User: The target is a hydrolase from Actinomycetes.

Target sequence: MRILAIGSHPDDIELGCGATLLKAREQGARLALLVLTDGRLGPGDPHLRDREQQAAARQLGARLYRGGFRDGELAHDAALTRRIEDVLAEFRPDLVLTHAPADSHQDHRAAARATVAAARTHPHLLHYEGPTTLDFQPTVYSDVTGHVPGKLALLRHHLSQVVGSRRVDLDALAAQARFRGFQGRLEDAEAFTATRSLLSLGVPAAALPRQVTA

Starting binder sequence: VASFSSLEELEDILDRASDEDRLVLEVDVNSPDFQEYLRVIYDSDVFEVTSIPYDKEKKNAIVYIEMRRR

The two are predicted to dock like this:
């Protein structure tokens, strides 16, 4: 299975679906991250944030693609859509993950809409939440029981965000996973909405529960 | 574990440890140079960051950055 996760800024992907990606990697998935901007409006600088993202991607075992856009300047236009299409064509994911479209951050909204446009023929497109997500009504729950410590470890690589600024609150993320777990009848979960997901009908029990998390 | 109080000391540690397979840096989060320390650490040609363990009891005054030779 091949999973592409798309985020606007360094850390967005790990915040939204880091535990899901860790679990998928342990199950033999091939992972790619597309980080669209340099994160220059946050603490640190673009070079430091790029190195932090590289370290997190290395620990995750994921390929890192860069969008080449500047933080705060994403727009749903031909350039953004085309960049996402190029990565889709190169990596050929089975599952695409990106921001939920309702968000207070303009870059997240632009990334979500451009991804929907670029992935219009993709069978599986799910949307993760973050601290700026609005009106999130999840319908898909990924069982990440046992993977929350690993998610927090991935996020520690973003030291400029975790320690220096409190833009990333690790205790809040652990609590979020517990709450979404409770909603999903699991111990810990990451939650998603879906633009599209194909229902698979097949053999029950040992095979089916893992198909739901993919 | 190596600690330091200046950028020059950090650079010396990284240079002098070049024969070591692993390095652990103790970094003061409250240093006015904290961001510059991170830039030097992540830019090392010799060592790559592998882990940044979290100890909830020690709060965020000190971080330990584990590194491995490239």
């Amino acid at each position: 299975m091949r999973i592409l996760a798309i985020g606007s800024h360094p850390d967005d992907i790990e915040l939204g679906c880091g535990a899901t990606l860790l679990k998928a990697r342990e199950q033999g998935a091939r992972l790619a991250l597309l980080v669209l901007t340099d994160g220059r409006l946050g603490p640190g600088d673009p070079h430091l944030r790029d190195r932090e993202q590289q370290a997190a991607a290395r620990q995750l075992g994921a390929r890192l693609y860069r969008g080449g856009f500047r933080d705060g300047e994403l727009a749903h236009d031909a350039a953004l859509t085309r960049r996402i299409e190029d990565v889709l064509a190169e990596f050929r994911p089975d599952l695409v993950l990106t921001h939920a479209p309702a968000d207070s951050h303009q870059d997240h909204r632009a990334a979500a809409r451009a991804t929907v446009a670029a992935a219009r023929t993709h069978p599986h497109l799910l949307h993760y939440e973050g601290p700026t997500t609005l009106d999130f009504q999840p319908t898909v729950y990924s069982d990440v029981t046992g993977h929350v410590p690993g998610k927090l470890a991935l996020l520690r690589h973003h030291l400029s965000q975790v320690v220096g600024s409190r833009r990333v609150d690790l205790d809040a993320l652990a609590a979020q996973a517990r709450f979404r777990g409770f909603q999903g009848r699991l111990e810990d979960a990451e939650a998603f909405t879906a633009t599209r997901s194909l229902l698979s009908l097949g053999v029950p029990a040992a095979a089916l529960p893992r198909q739901v998390t993919a | 574990v190596a600690s330091f109080s200046s950028l020059e000391e950090l650079e010396d540690i990284l240079d002098r440890a070049s024969d070591e397979d692993r390095l652990v840096l103790e970094v003061d989060v409250n240093s006015p140079d904290f961001q510059e320390y991170l830039r030097v650490i992540y830019d090392s040609d010799v060592f790559e960051v592998t882990s940044i363990p979290y100890d909830k009891e020690k709060k965020n005054a000190i971080v330990y950055i584990e590194m491995r030779r490239r």

Advisor: All structures and binding outcomes here are computed, not measured.

User: In the first trial, does changing the binder's Tyr54 to Phe raise binding?

Advisor: It doesn't; predicted binding is flat. Either ring packs against the target's Arg156 from strand 2, so the hydroxyl seems dispensable here. The starting design remains the template, the design each change is made on and compared with.

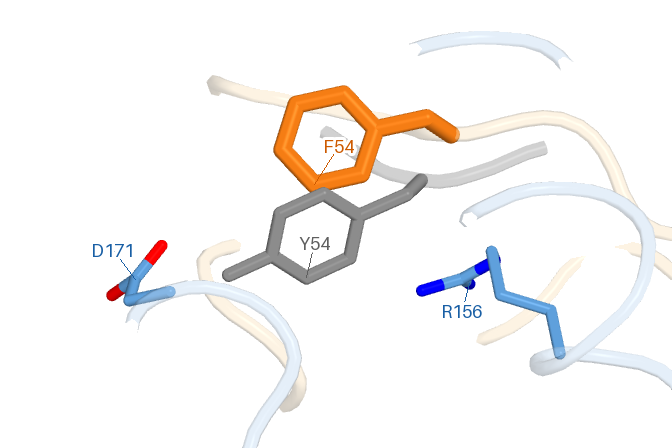
Tyr54 to Phe near the target's Arg156 and Asp171, with the old side chain gray, the new one orange and target residues blue. Throughout, dashed lines are the polar contacts of just the one model drawn; the text goes by what most predictions agree on, which may be fewer bonds.

User: Would Gln35 to Leu be a gain or a loss?

Advisor: A predicted gain. On helix 2, glutamine only grazes the target's Gly44, Leu48 and Ser160, whereas leucine settles against Gly44 and Ser160. That closer fit probably helps, and Leu35 joins the template.

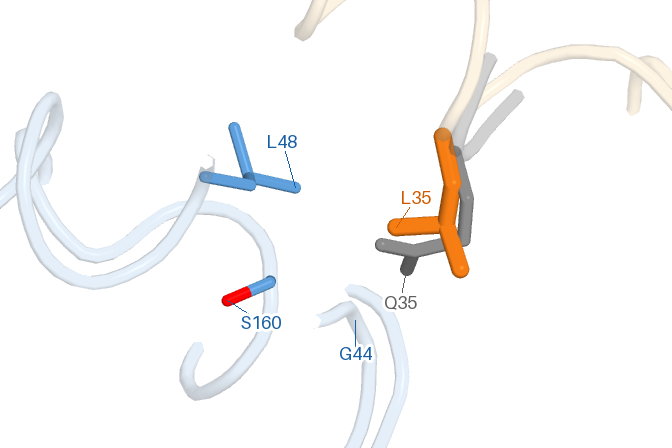
Gln35 to Leu with the target's Gly44, Leu48 and Ser160.

User: Predict the consequence of Lys58 to Glu for target engagement.

Advisor: Probably no change in engagement. This loop position goes from having no steady contact to forming a salt bridge with the target's Arg156, but the binder's Leu35 loses contact with Gly44. The two may offset each other. Lys58 stays.

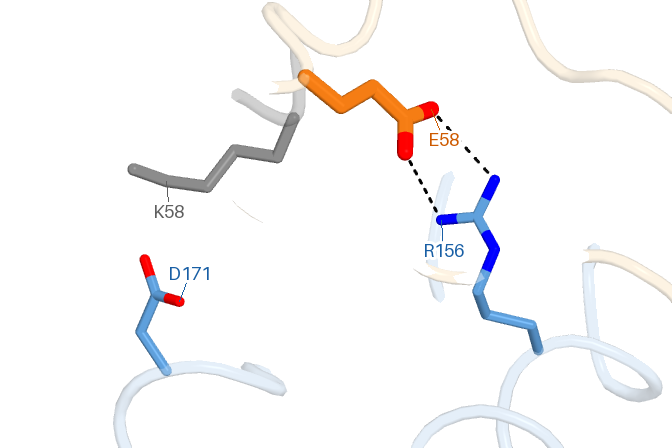
Lys58 to Glu with the target's Arg156 and Asp171.

User: How do Leu38 to Phe, Arg39 to Lys and Ile65 to Trp together affect recognition?

Advisor: Predicted recognition suffers greatly, and no reliable pose emerges. In the template, Leu38 rests against the target's Leu48 and Leu159, Arg39 forms a salt bridge with Asp45, and Ile65 reaches Leu159 from strand 3. Bulky rings may crowd this patch, but no single change can be blamed. None is kept.

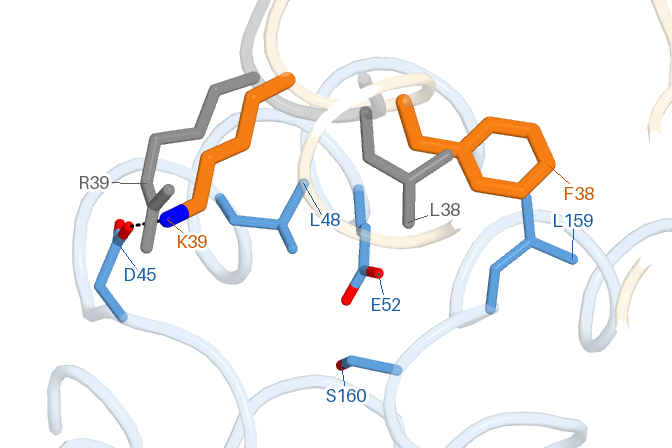
Leu38 to Phe and Arg39 to Lys with the target's Asp45, Leu48, Glu52, Leu159 and Ser160.

User: After Ser51 to Leu, how well does the binder bind?

Advisor: Probably less well than before, so serine stays. It only brushes the target's His157 from strand 2, and with leucine the pose becomes uncertain. So light a contact does not explain the loss.

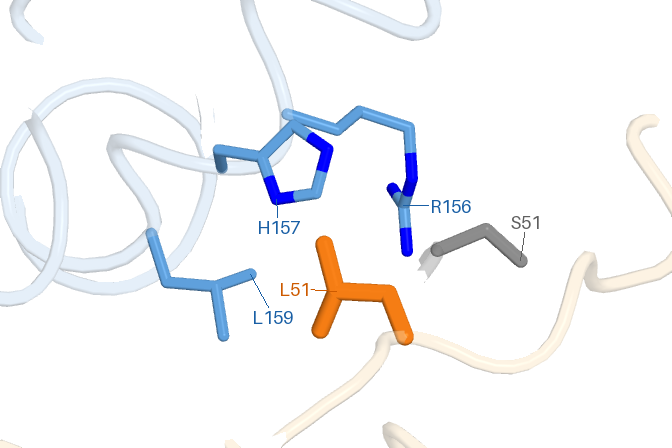
Ser51 to Leu with the target's Arg156, His157 and Leu159.

User: Does Val29 to Gln make this a weaker binder?

Advisor: Not weaker; stronger, by prediction. Both side chains lie against the target's Val163 from a loop. Elsewhere, the binder's Ile52 gains contact with His157 while Leu35 loses Gly44, an exchange that leaves the reason unclear. Gln29 enters the template.

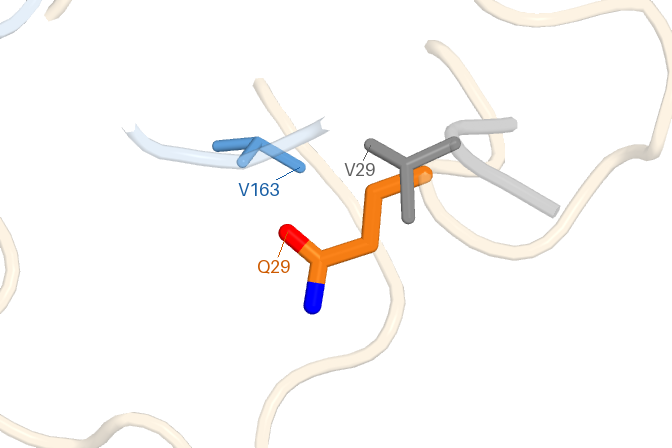
Val29 to Gln beside the target's Val163.

User: Say whether Leu38 to Arg raises binding.

Advisor: It doesn't; it sharply lowers predicted binding and leaves no dependable pose. Leucine on helix 2 nestles against the target's Leu48, Leu159 and Ser160. A long, charged side chain is probably costly to bury on this largely hydrophobic surface. Leu38 stays.

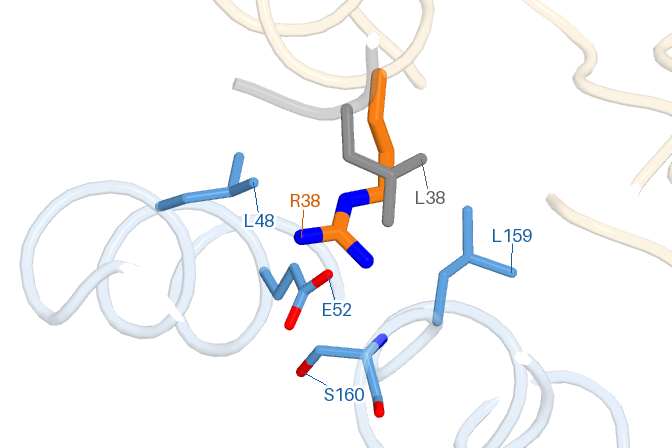
Leu38 to Arg with the target's Leu48, Glu52, Leu159 and Ser160.

User: Is Gln29 to Thr a gain or a loss?

Advisor: Neither one, as modelled. Threonine keeps the contact with the target's Val163, and a new hydrogen bond from the binder's Asn60 to Arg156 brings no evident benefit. The template keeps glutamine.

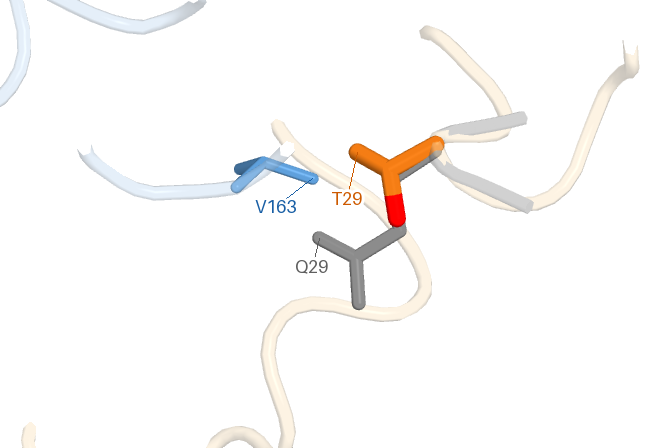
Gln29 to Thr beside the target's Val163.

User: What happens to engagement with Ser18 to Ala, Gln29 to Thr and Pro53 to Glu combined?

Advisor: Probably much stronger engagement, and all three enter the template. Loop position 18 has no steady target contact either way, and Thr29 still meets the target's Val163. On strand 2, Pro53's backbone hydrogen bond to Arg156 gives way to a glancing contact from glutamate.

Nearby, the binder's Tyr54 leaves Leu152 and Arg156 for Leu159, Val162 and Val163. Its Leu35 also regains Gly44, and its Ile52 loses His157. Seating the tyrosine ring on hydrophobic side chains may explain the gain. Thr29 alone makes no difference, which points to the other changes or the combination, without singling one out.

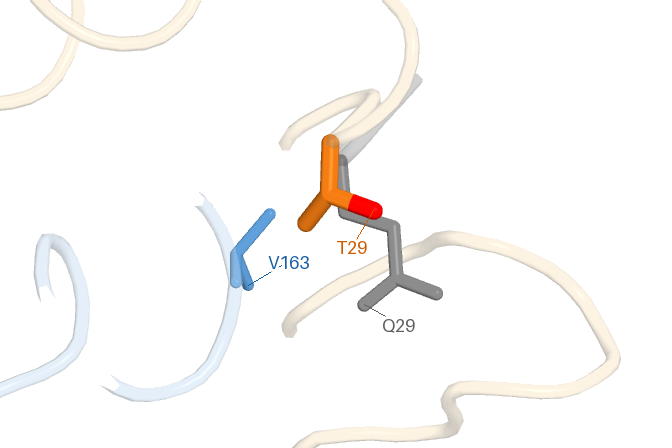
Gln29 to Thr, one of this trial's changes, beside the target's Val163.

User: How does Arg70 to Gln affect recognition?

Advisor: Predicted recognition looks essentially the same. Neither residue at the binder's C-terminus makes steady contact with the target, though the binder's Arg39 picks up packing against Leu48. The change is not kept.

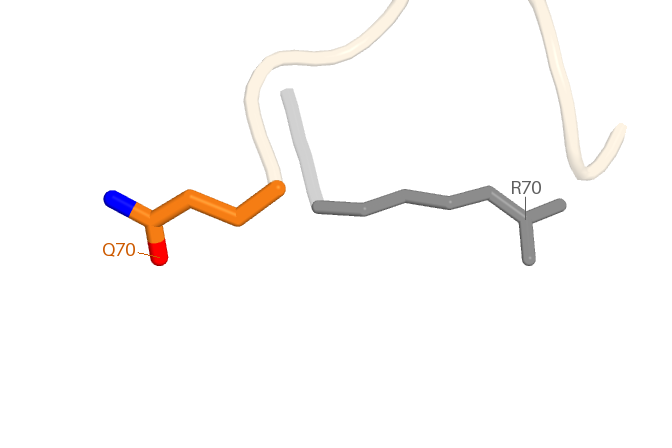
Arg70 to Gln, with no target residue close enough to draw.

User: How well does it bind after Asp15 to Arg?

Advisor: Probably about as well as before. This helix 1 position has no lasting contact with the target in either form, which likely explains why reversing its charge matters little. Asp15 stays.

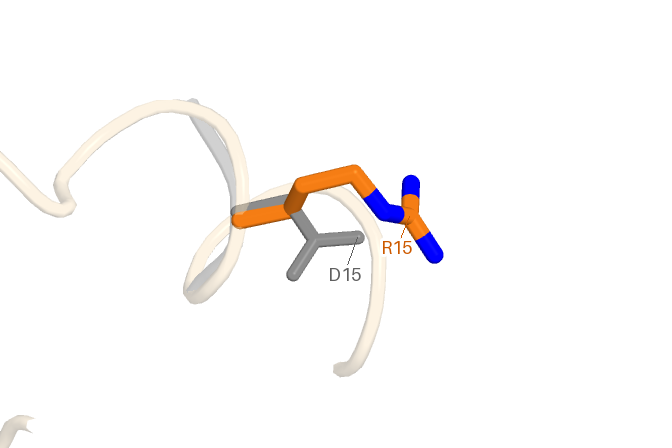
Asp15 to Arg, with no target residue near enough to show.

User: Does Val49 to Ile weaken binding?

Advisor: Yes, it is predicted to be a far weaker binder, with no trustworthy pose. Val49 on strand 2 hydrogen-bonds to the target's Arg58 through its backbone, which isoleucine could also do, so that contact does not explain the drop. The extra carbon may disturb how the strand sits. Valine stays.

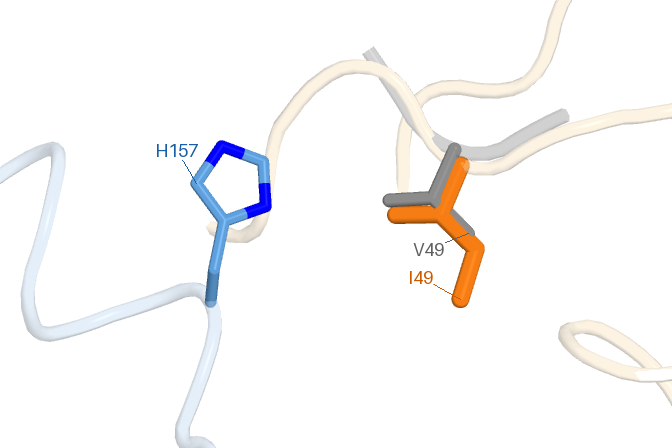
Val49 to Ile, laid onto the template's pose, near the target's His157.

User: Do Tyr42 to Leu, Glu48 to Ser and Tyr54 to Asp together raise binding?

Advisor: They don't; predicted binding falls steeply and the pose is unresolved. In the template, Tyr42 lies against the target's Leu48, Arg51 and Glu52 and hydrogen-bonds to the backbone of His157. Glu48 packs and forms a salt bridge with Arg58, while Tyr54 covers Leu159, Val162 and Val163.

Leucine cannot make that hydrogen bond, serine lacks the charge, and aspartate is a poor match for a hydrophobic patch. Any of these could contribute, and none is kept.

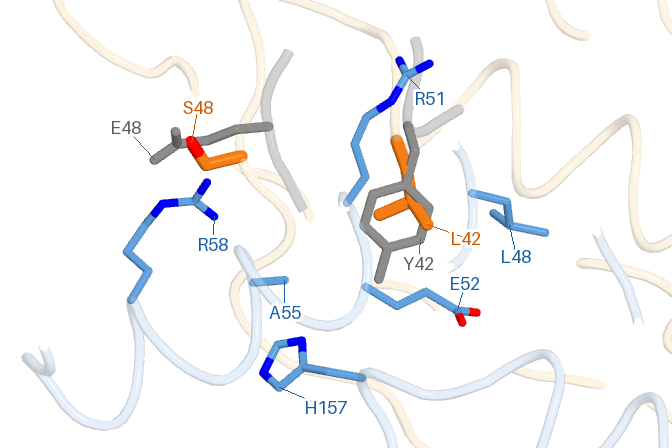
Tyr42 to Leu and Glu48 to Ser with the target's Leu48, Arg51, Glu52, Ala55, Arg58 and His157.

User: Would Leu35 to Arg be a gain or a loss?

Advisor: Neither, by prediction. Leucine contacts the target's Gly44 and Ser160. Arginine contacts Pro43 and Ser160 and hydrogen-bonds to the backbones of Ser160 and Val163, apparently an even trade. Leu35 stays.

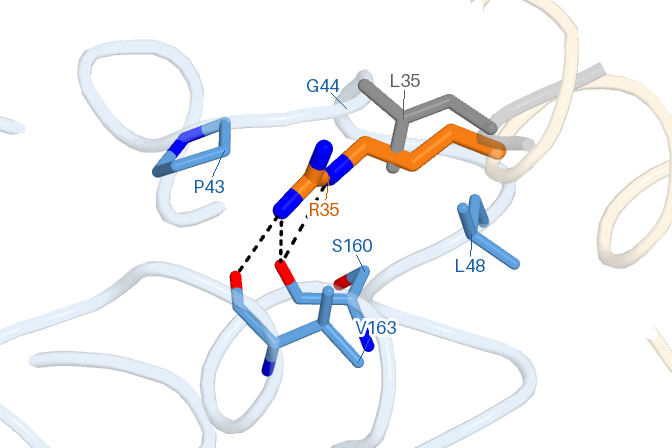
Leu35 to Arg with the target's Pro43, Gly44, Leu48, Ser160 and Val163.

User: Predict the consequence of Ser51 to His.

Advisor: Probably no change in engagement, so serine remains. Both residues only skim the target's His157. Since histidine is tolerated, size alone seems not to explain the loss with leucine; polarity or shape may matter.

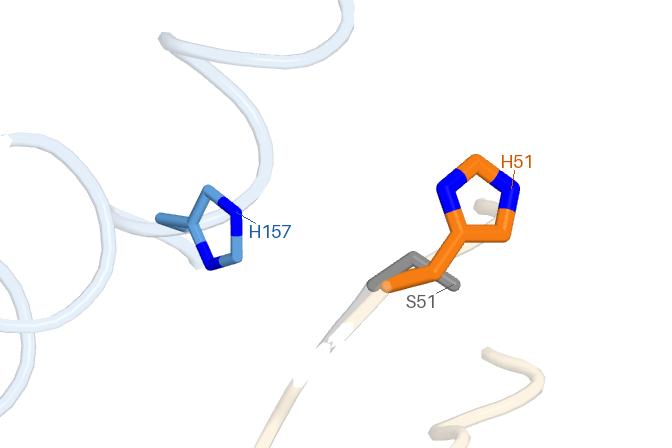
Ser51 to His near the target's His157.

User: What do Ser5 to Arg, Asn30 to Gly and Arg39 to Thr do to recognition?

Advisor: Predicted recognition is essentially unchanged. Loop positions 5 and 30 have no steady target contact before or after. Thr39 gives up arginine's salt bridge with the target's Asp45 and only grazes Asp45 and Leu48. The bridge therefore seems dispensable, unless the other changes compensate. None is kept.

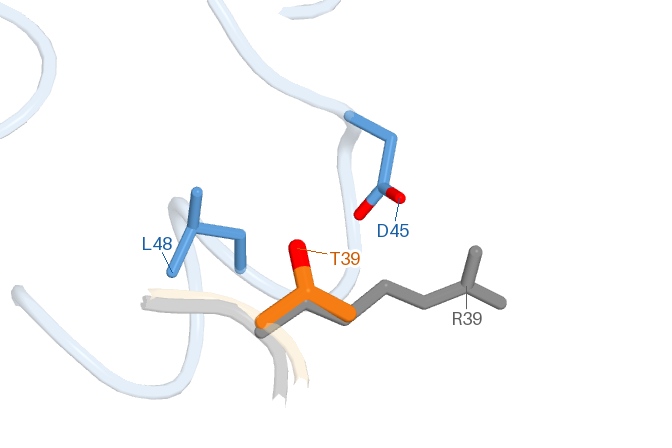
Arg39 to Thr with the target's Asp45 and Leu48.

User: Which design is best overall?

Advisor: The template carrying Ala18, Thr29, Leu35 and Glu53. It is predicted to bind far better than the start, with a confidently modelled interface.

Final sequence: VASFSSLEELEDILDRAADEDRLVLEVDTNSPDFLEYLRVIYDSDVFEVTSIEYDKEKKNAIVYIEMRRR

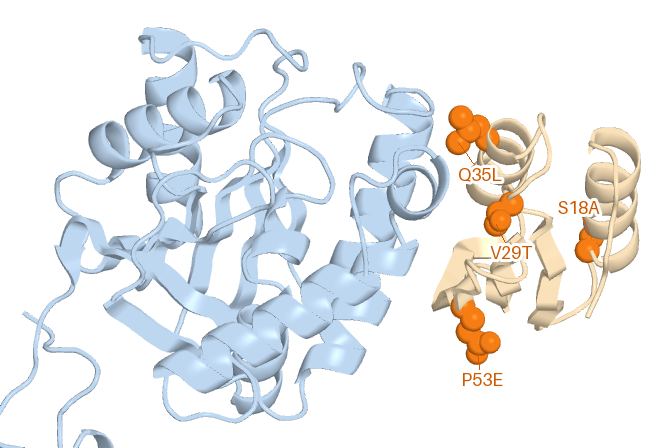
The final complex, with the target pale blue, the binder pale orange and side chains that differ from the start as orange spheres.

User: What does this target want from a binder?

Advisor: The predictions favor hydrophobic cover for the target's Leu48, Leu159, Val162 and Val163, supplied by the binder's Phe34, Leu38, Ile52 and Tyr54, with Thr29 alongside. Binder position 35 does well with leucine or arginine against Ser160.

The favored design also has polar anchors: the binder's Tyr42 to the backbone of His157, Asp43 to His47, Glu48 and the Val49 backbone to Arg58, and the Ile52 backbone to Arg156. Their individual worth is untested, while salt bridges from binder positions 39 and 58 seem optional.

The predictions argue against arginine at binder position 38, isoleucine at 49 and leucine at 51. They also disfavor, as groups, Phe38 with Lys39 and Trp65, and the joint replacement of Tyr42, Glu48 and Tyr54 with smaller side chains.